Biochemist: The target is a Knr4/Smi1-like domain-containing protein: MEEIFFVNKIKKLIDILDSKELVVKGCDEYQILNLEDKYGKLPRYYKIYLSLIGIDSGDFKKGTDILFKNIDDINEWTIELMQENHIKLPDKMFSFSLHQGYSALFFVDRNDDDPYVYCYTEGDEIKKMEYVFSEYILAEIDLYKKYQCNSL

The starting minibinder is: MRFRSSSSERREERRELFREVMRRLMARFGGDNGPKIRDAIIRVLLSADPDDEEEALEELDERIEDLMDDLSPEDIEFIRELLLELFEEYR

Backbone model:
Amino acid sequence: MEEIFFVNKIKKLIDILDSKELVVKGCDEYQILNLEDKYGKLPRYYKIYLSLIGIDSGDFKKGTDILFKNIDDINEWTIELMQENHIKLPDKMFSFSLHQGYSALFFVDRNDDDPYVYCYTEGDEIKKMEYVFSEYILAEIDLYKKYQCNSL
Amino acid sequence: MRFRSSSSERREERRELFREVMRRLMARFGGDNGPKIRDAIIRVLLSADPDDEEEALEELDERIEDLMDDLSPEDIEFIRELLLELFEEYR
Repeated sequence: MEEIFFVNKIKKLIDILDSKELVVKGCDEYQILNLEDKYGKLPRYYKIYLSLIGIDSGDFKKGTDILFKNIDDINEWTIELMQENHIKLPDKMFSFSLHQGYSALFFVDRNDDDPYVYCYTEGDEIKKMEYVFSEYILAEIDLYKKYQCNSL
Repeated sequence: MRFRSSSSERREERRELFREVMRRLMARFGGDNGPKIRDAIIRVLLSADPDDEEEALEELDERIEDLMDDLSPEDIEFIRELLLELFEEYR
């Protein structure tokens, strides 16, 4: 996916969130650099996502932990979730999303600009999803828009 | 384990509910259908607006459409109620 197309799709989401008077805020460059100092290199498309809506994203993904402030907690919880279920932790795992304590999304190939998304859900096995991070985010944006139309 | 917060306690409660719901799902649906229905429920929960149950149910129906020949109306209602149980605790 071209980077400018990805950025423009997120900006259109931001316009919708702004029209609902919801708070939207991205990470600054210093926050992203400090994150990489702690965790190592992160995917370029994930850093773009964080820079646009990583601090506050209104009601986008409400009910799932995905914000910059949650990153440490997401990773610690995902490690515990996998260990409690006897799942071998992937090398260089970085979890970017945690739903309600039982389903986590993560990267394995963090040096890739736009890696495949991996999923672990309690009671199952680790799955390599059929989509890369940018495709995941655009699909979530499309679903968000769909919900807005149907709420009319 | 990191230091505890109220959100950690809620996560643990939701994990237990999730395990119970999945046990009921797998007890009712054998073969490949149980895992497929579980994956549909999880996908909806990962994307759903917690304030919009009707959209969540519509998305669920779309994701299980391929299973409709194997599912009775009672089976479909059972699956919808499982989603709503997980969705209710979400709020």

Structural biologist: All structures and binding effects here are computed, not measured.

Biochemist: Does mutating the binder from S to R at position 7 and D to H at position 49 affect binding at all?

Structural biologist: Yes, it strengthens predicted binding, making this the working design. Loop residue D49 lay against target Y147; H49 instead hydrogen-bonds to target D59 and contacts Y144. Binder R7 only grazes target D65 and N70. The histidine looks more influential, but neither mutation is isolated.

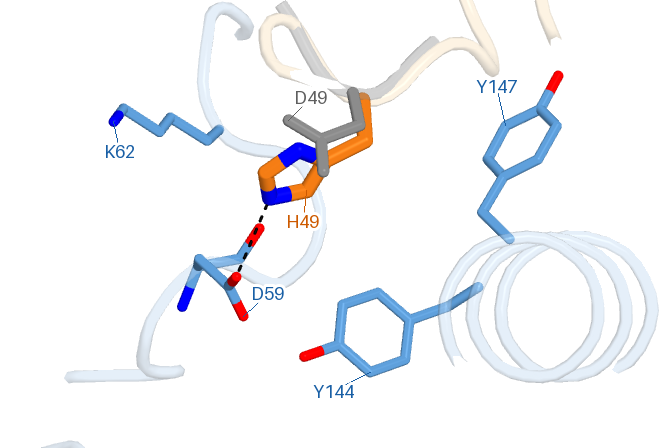
D to H at position 49, old side chain gray and new orange, with target D59, Y144 and Y147 in blue. Each close-up shows one of several predicted models, with close polar atoms joined by dashes; a bond that most other predictions lack is treated as absent in the text.

Biochemist: Would I to Q at position 42 with L to F at position 45 make the binder better?

Structural biologist: Probably not; it looks far worse, with no reliable predicted complex. In helix 2, I42 rested on target T121, while L45 brushed target H99 and Y102. Either mutation could be responsible.

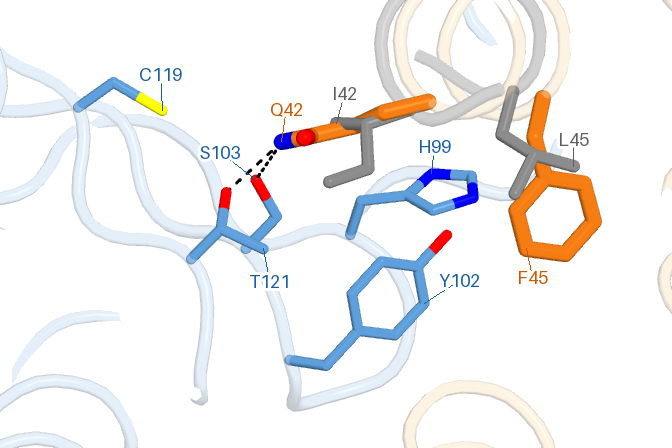
I to Q at position 42 and L to F at position 45, with target H99, Y102 and T121.

Biochemist: Could R to H at position 11 weaken the interaction?

Structural biologist: Unlikely; predicted binding stays similar. Salt bridges to target D65 and D73 give way to a hydrogen bond with D65, while contact with W77 persists. Binder R7 now pairs with target D65, perhaps compensating. We keep R11.

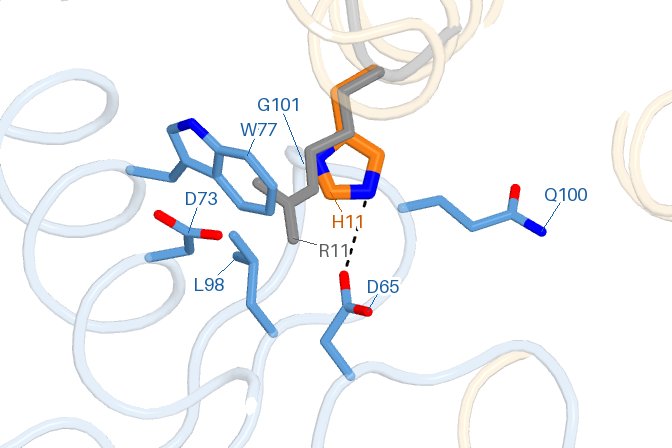
R to H at position 11, with target D65, D73 and W77.

Biochemist: Is F to I at position 18 with E to A at position 89 an improvement?

Structural biologist: No, a large predicted regression, without a credible bound arrangement. F18, in helix 1, nestled against target Y102, T121 and E122, whereas binder E89 had no stable partner. Losing the ring is the likelier cause.

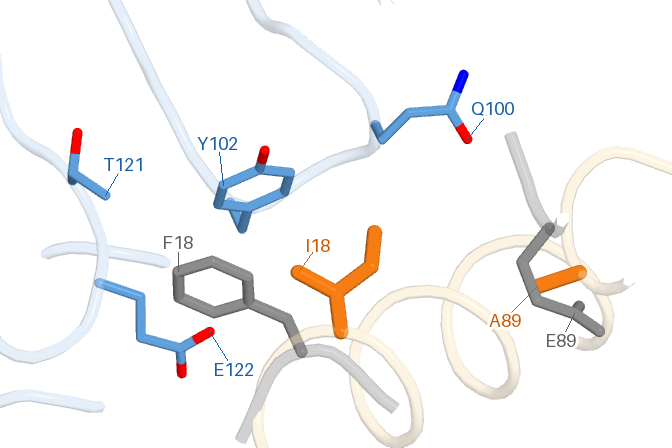
F to I at position 18 and E to A at position 89, with target Q100, Y102 and T121.

Biochemist: Could S to T at position 8 with F to A at position 18 boost affinity?

Structural biologist: No, predicted binding drops sharply, and the binder cannot be placed reliably. Its S8 only skimmed target W77, so I suspect alanine's inability to fill the ring's space.

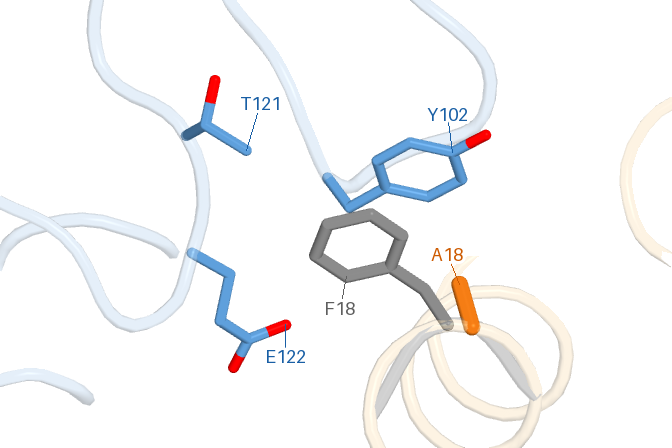
F to A at position 18, overlaid on the earlier pose, with target Y102, T121 and E122.

Biochemist: Does R to Q at position 2 with R to N at position 15 do anything?

Structural biologist: Yes, it weakens predicted binding. Position 2 loses its salt bridge to target E80, position 15 loses those to E84 and E122, and both leave W77. The binder shifts, its N15 hydrogen-bonding to target G101's backbone. Removing two positive charges probably suits this acidic surface poorly.

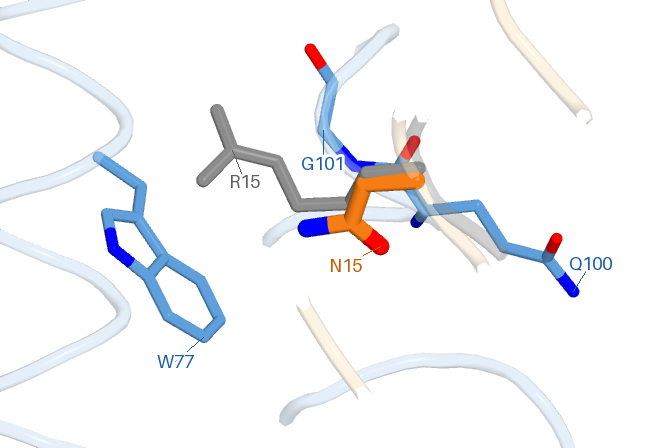
R to N at position 15, in the new pose, with target W77, Q100 and G101.

Biochemist: Would E to N at position 89 improve the binder?

Structural biologist: Probably not; the prediction looks unchanged. This loop position had no lasting contact, and asparagine scarcely reaches target Q100. E89 stays.

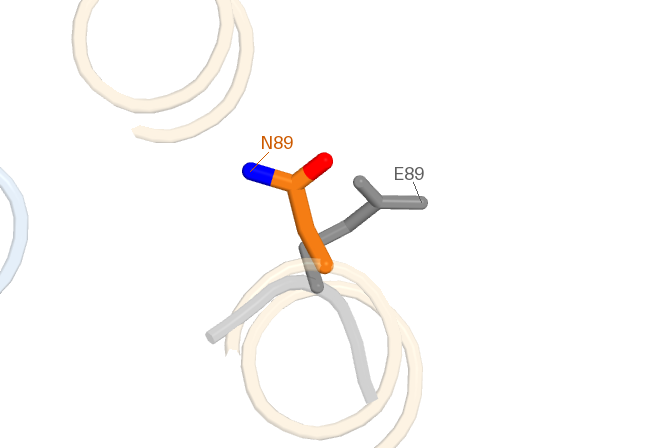
E to N at position 89, with no target residue close enough to draw.

Biochemist: Could I to N at position 42 with Y to L at position 90 weaken binding?

Structural biologist: Unlikely; it is expected to stay similar. N42 still meets target T121, suggesting this position tolerates polarity. Position 90 loses most of its packing against target G63, H99 and Q100, while binder R43 gains a salt bridge to target E130. Neither mutation is kept.

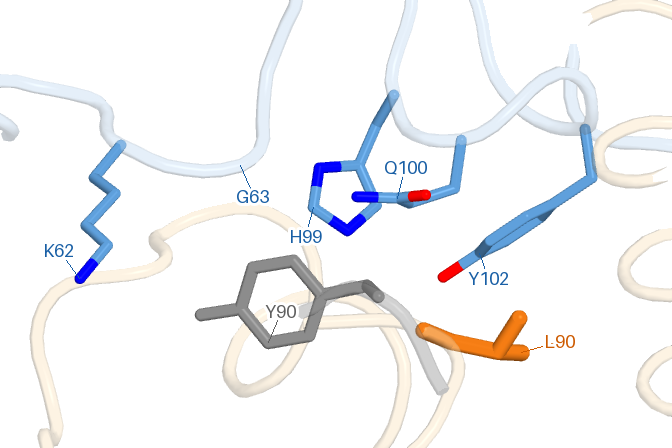
Y to L at position 90, with target G63, H99 and Q100.

Biochemist: Does F to V at position 18 with E to Q at position 62 represent an improvement?

Structural biologist: No, a predicted regression. Valine reaches target Y102 but not T121 or E122, and binder R11 changes salt-bridge partners. Position 62 loses only a glancing contact with target K146, so shrinking F18 again seems costly.

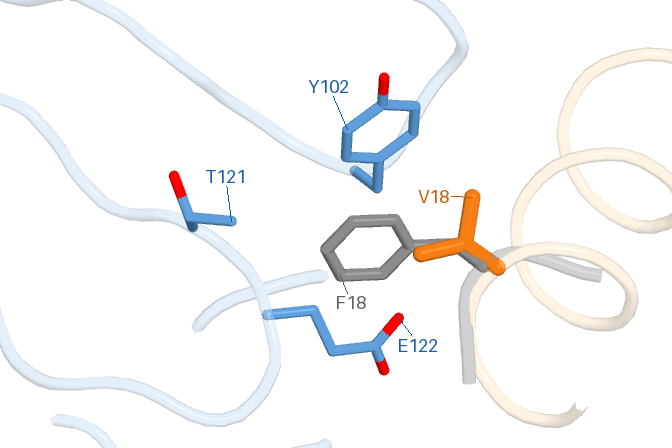
F to V at position 18, with target Y102, T121 and E122.

Biochemist: Could R to K at position 4 with D to F at position 51 boost affinity?

Structural biologist: Yes, predicted binding rises, and both join the working design. D51 hardly reached target K62; F51 lies against target Y147, plausibly a favorable aromatic pairing. Binder A48 gains a backbone hydrogen bond with target K61, and binder R43 a salt bridge with target E140. Binder K4 has no stable contact, though its effect isn't separable.

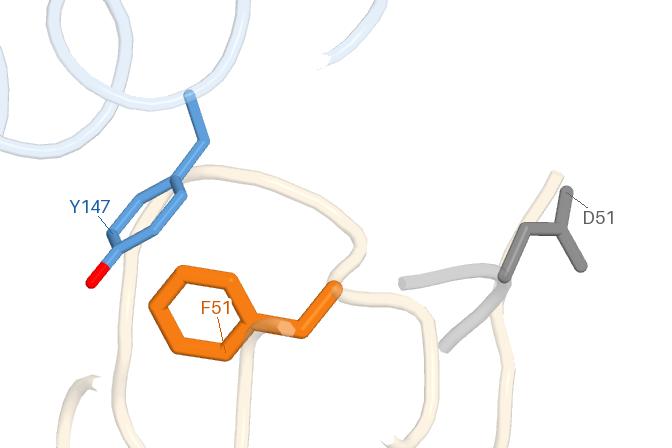
D to F at position 51, in the new pose, with target Y147.

Biochemist: Does R to K at position 14 with R to N at position 38 change binding?

Structural biologist: Yes, it greatly weakens it in the prediction. Lysine still touches target Q100 but lacks arginine's hydrogen bond, and position 38 loses its salt bridge to target D124. Either loss, or both, could matter.

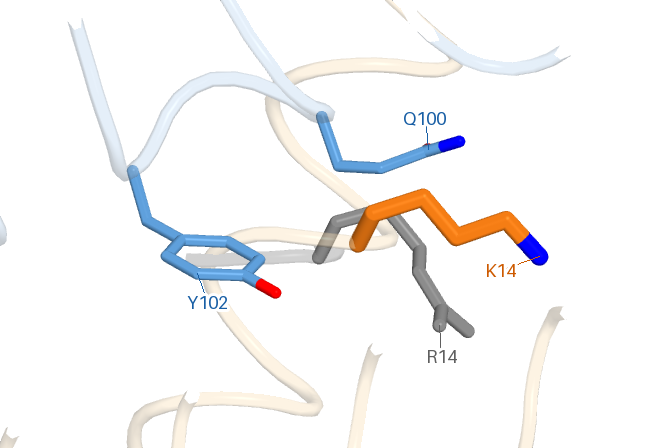
R to K at position 14, with target Q100 and Y102.

Biochemist: Would R to K at position 15 with R to Y at position 38 make a better binder?

Structural biologist: Probably not; it looks much worse, with no convincing modelled complex. These arginines paired with target E84, E122 and D124. Another setback involving binder R38 suggests it matters, without isolating it.

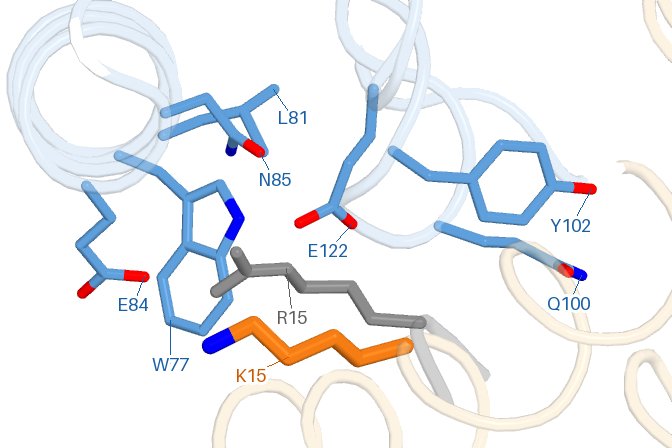
R to K at position 15, overlaid on the earlier pose, with target W77, E84 and E122.

Biochemist: Could R to H at position 15 weaken the interaction?

Structural biologist: Unlikely; computed binding stays similar. The binder shifts, and histidine sits against target W77, Q100 and G101 without the bridges to E84 and E122, so those appear dispensable. The working design retains R15.

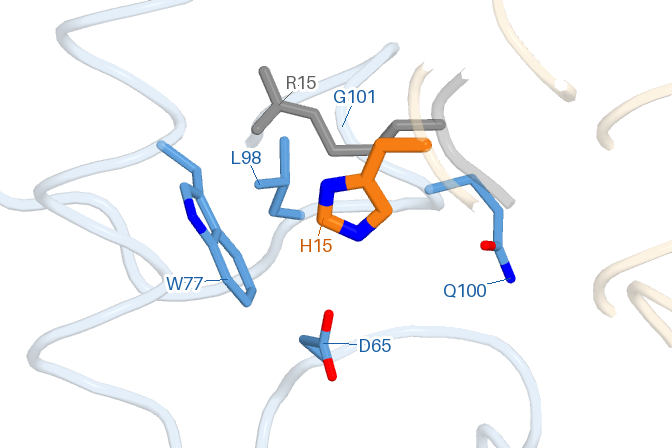
R to H at position 15, in the new pose, with target W77, Q100 and G101.

Biochemist: Is R to Y at position 15 with L to Q at position 45 an improvement?

Structural biologist: No, a severe predicted regression. Tyrosine hydrogen-bonds to target D65 and glutamine to H99, but the binder shifts and its R11 loses the bridge to target D65. Since histidine was tolerated at 15, tyrosine's bulk or polarity at 45 may be responsible.

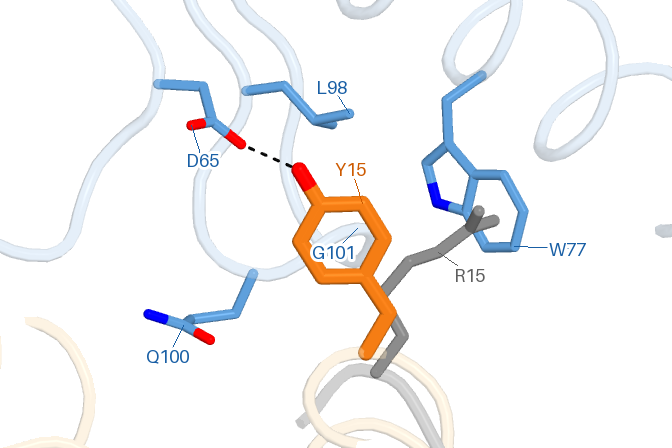
R to Y at position 15, in the new pose, with target D65, W77 and Q100.

Biochemist: Could E to D at position 62 with R to K at position 91 boost affinity?

Structural biologist: No, predicted binding stays level. Either acid in helix 3 pairs with target K146, and position 91 stays unengaged. Neither mutation carries forward.

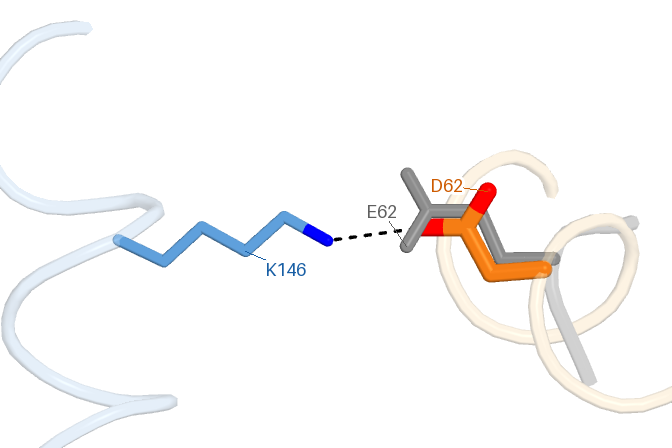
E to D at position 62, with target K146.

Biochemist: Does L to T at position 46 do anything to binding?

Structural biologist: Yes, it strengthens modelled binding and is kept. Both residues, in helix 2, contact target H99 and make a backbone hydrogen bond to K61, so the contacts don't explain the gain.

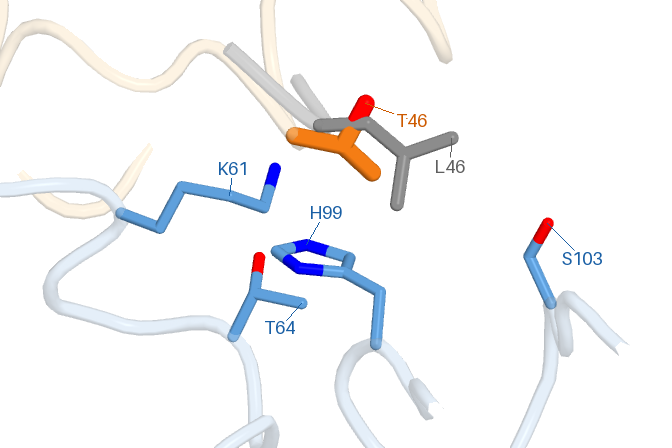
L to T at position 46, with target K61 and H99.

Biochemist: Which design is best overall?

Structural biologist: The one carrying K4, R7, T46, H49 and F51, predicted to bind far better than the start: MRFKSSRSERREERRELFREVMRRLMARFGGDNGPKIRDAIIRVLTSAHPFDEEEALEELDERIEDLMDDLSPEDIEFIRELLLELFEEYR

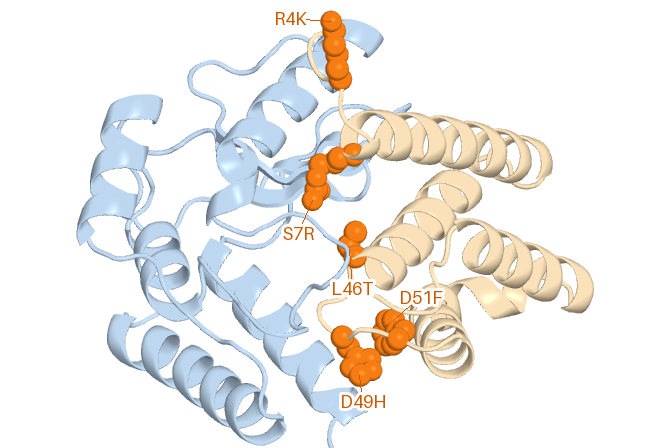
The final complex, target pale blue and binder pale orange, with mutated side chains as orange spheres.

Biochemist: What does this target want from a binder?

Structural biologist: The predictions favor a large aromatic at position 18 against target Y102 and T121, with arginines at 14 and 38 reaching target Q100 and D124. Arginines at 11 and 15 engage the acidic surface around target W77, though either alone can become histidine. Threonine is favored at 46, as are histidine at 49 and phenylalanine at 51, both ending up against target Y147.

Of these gains, only threonine's is isolated. With that caution, avoid shrinking position 18, replacing the arginines at 14 and 38, removing the charges at 2 and 15 together, or putting phenylalanine or glutamine at 45.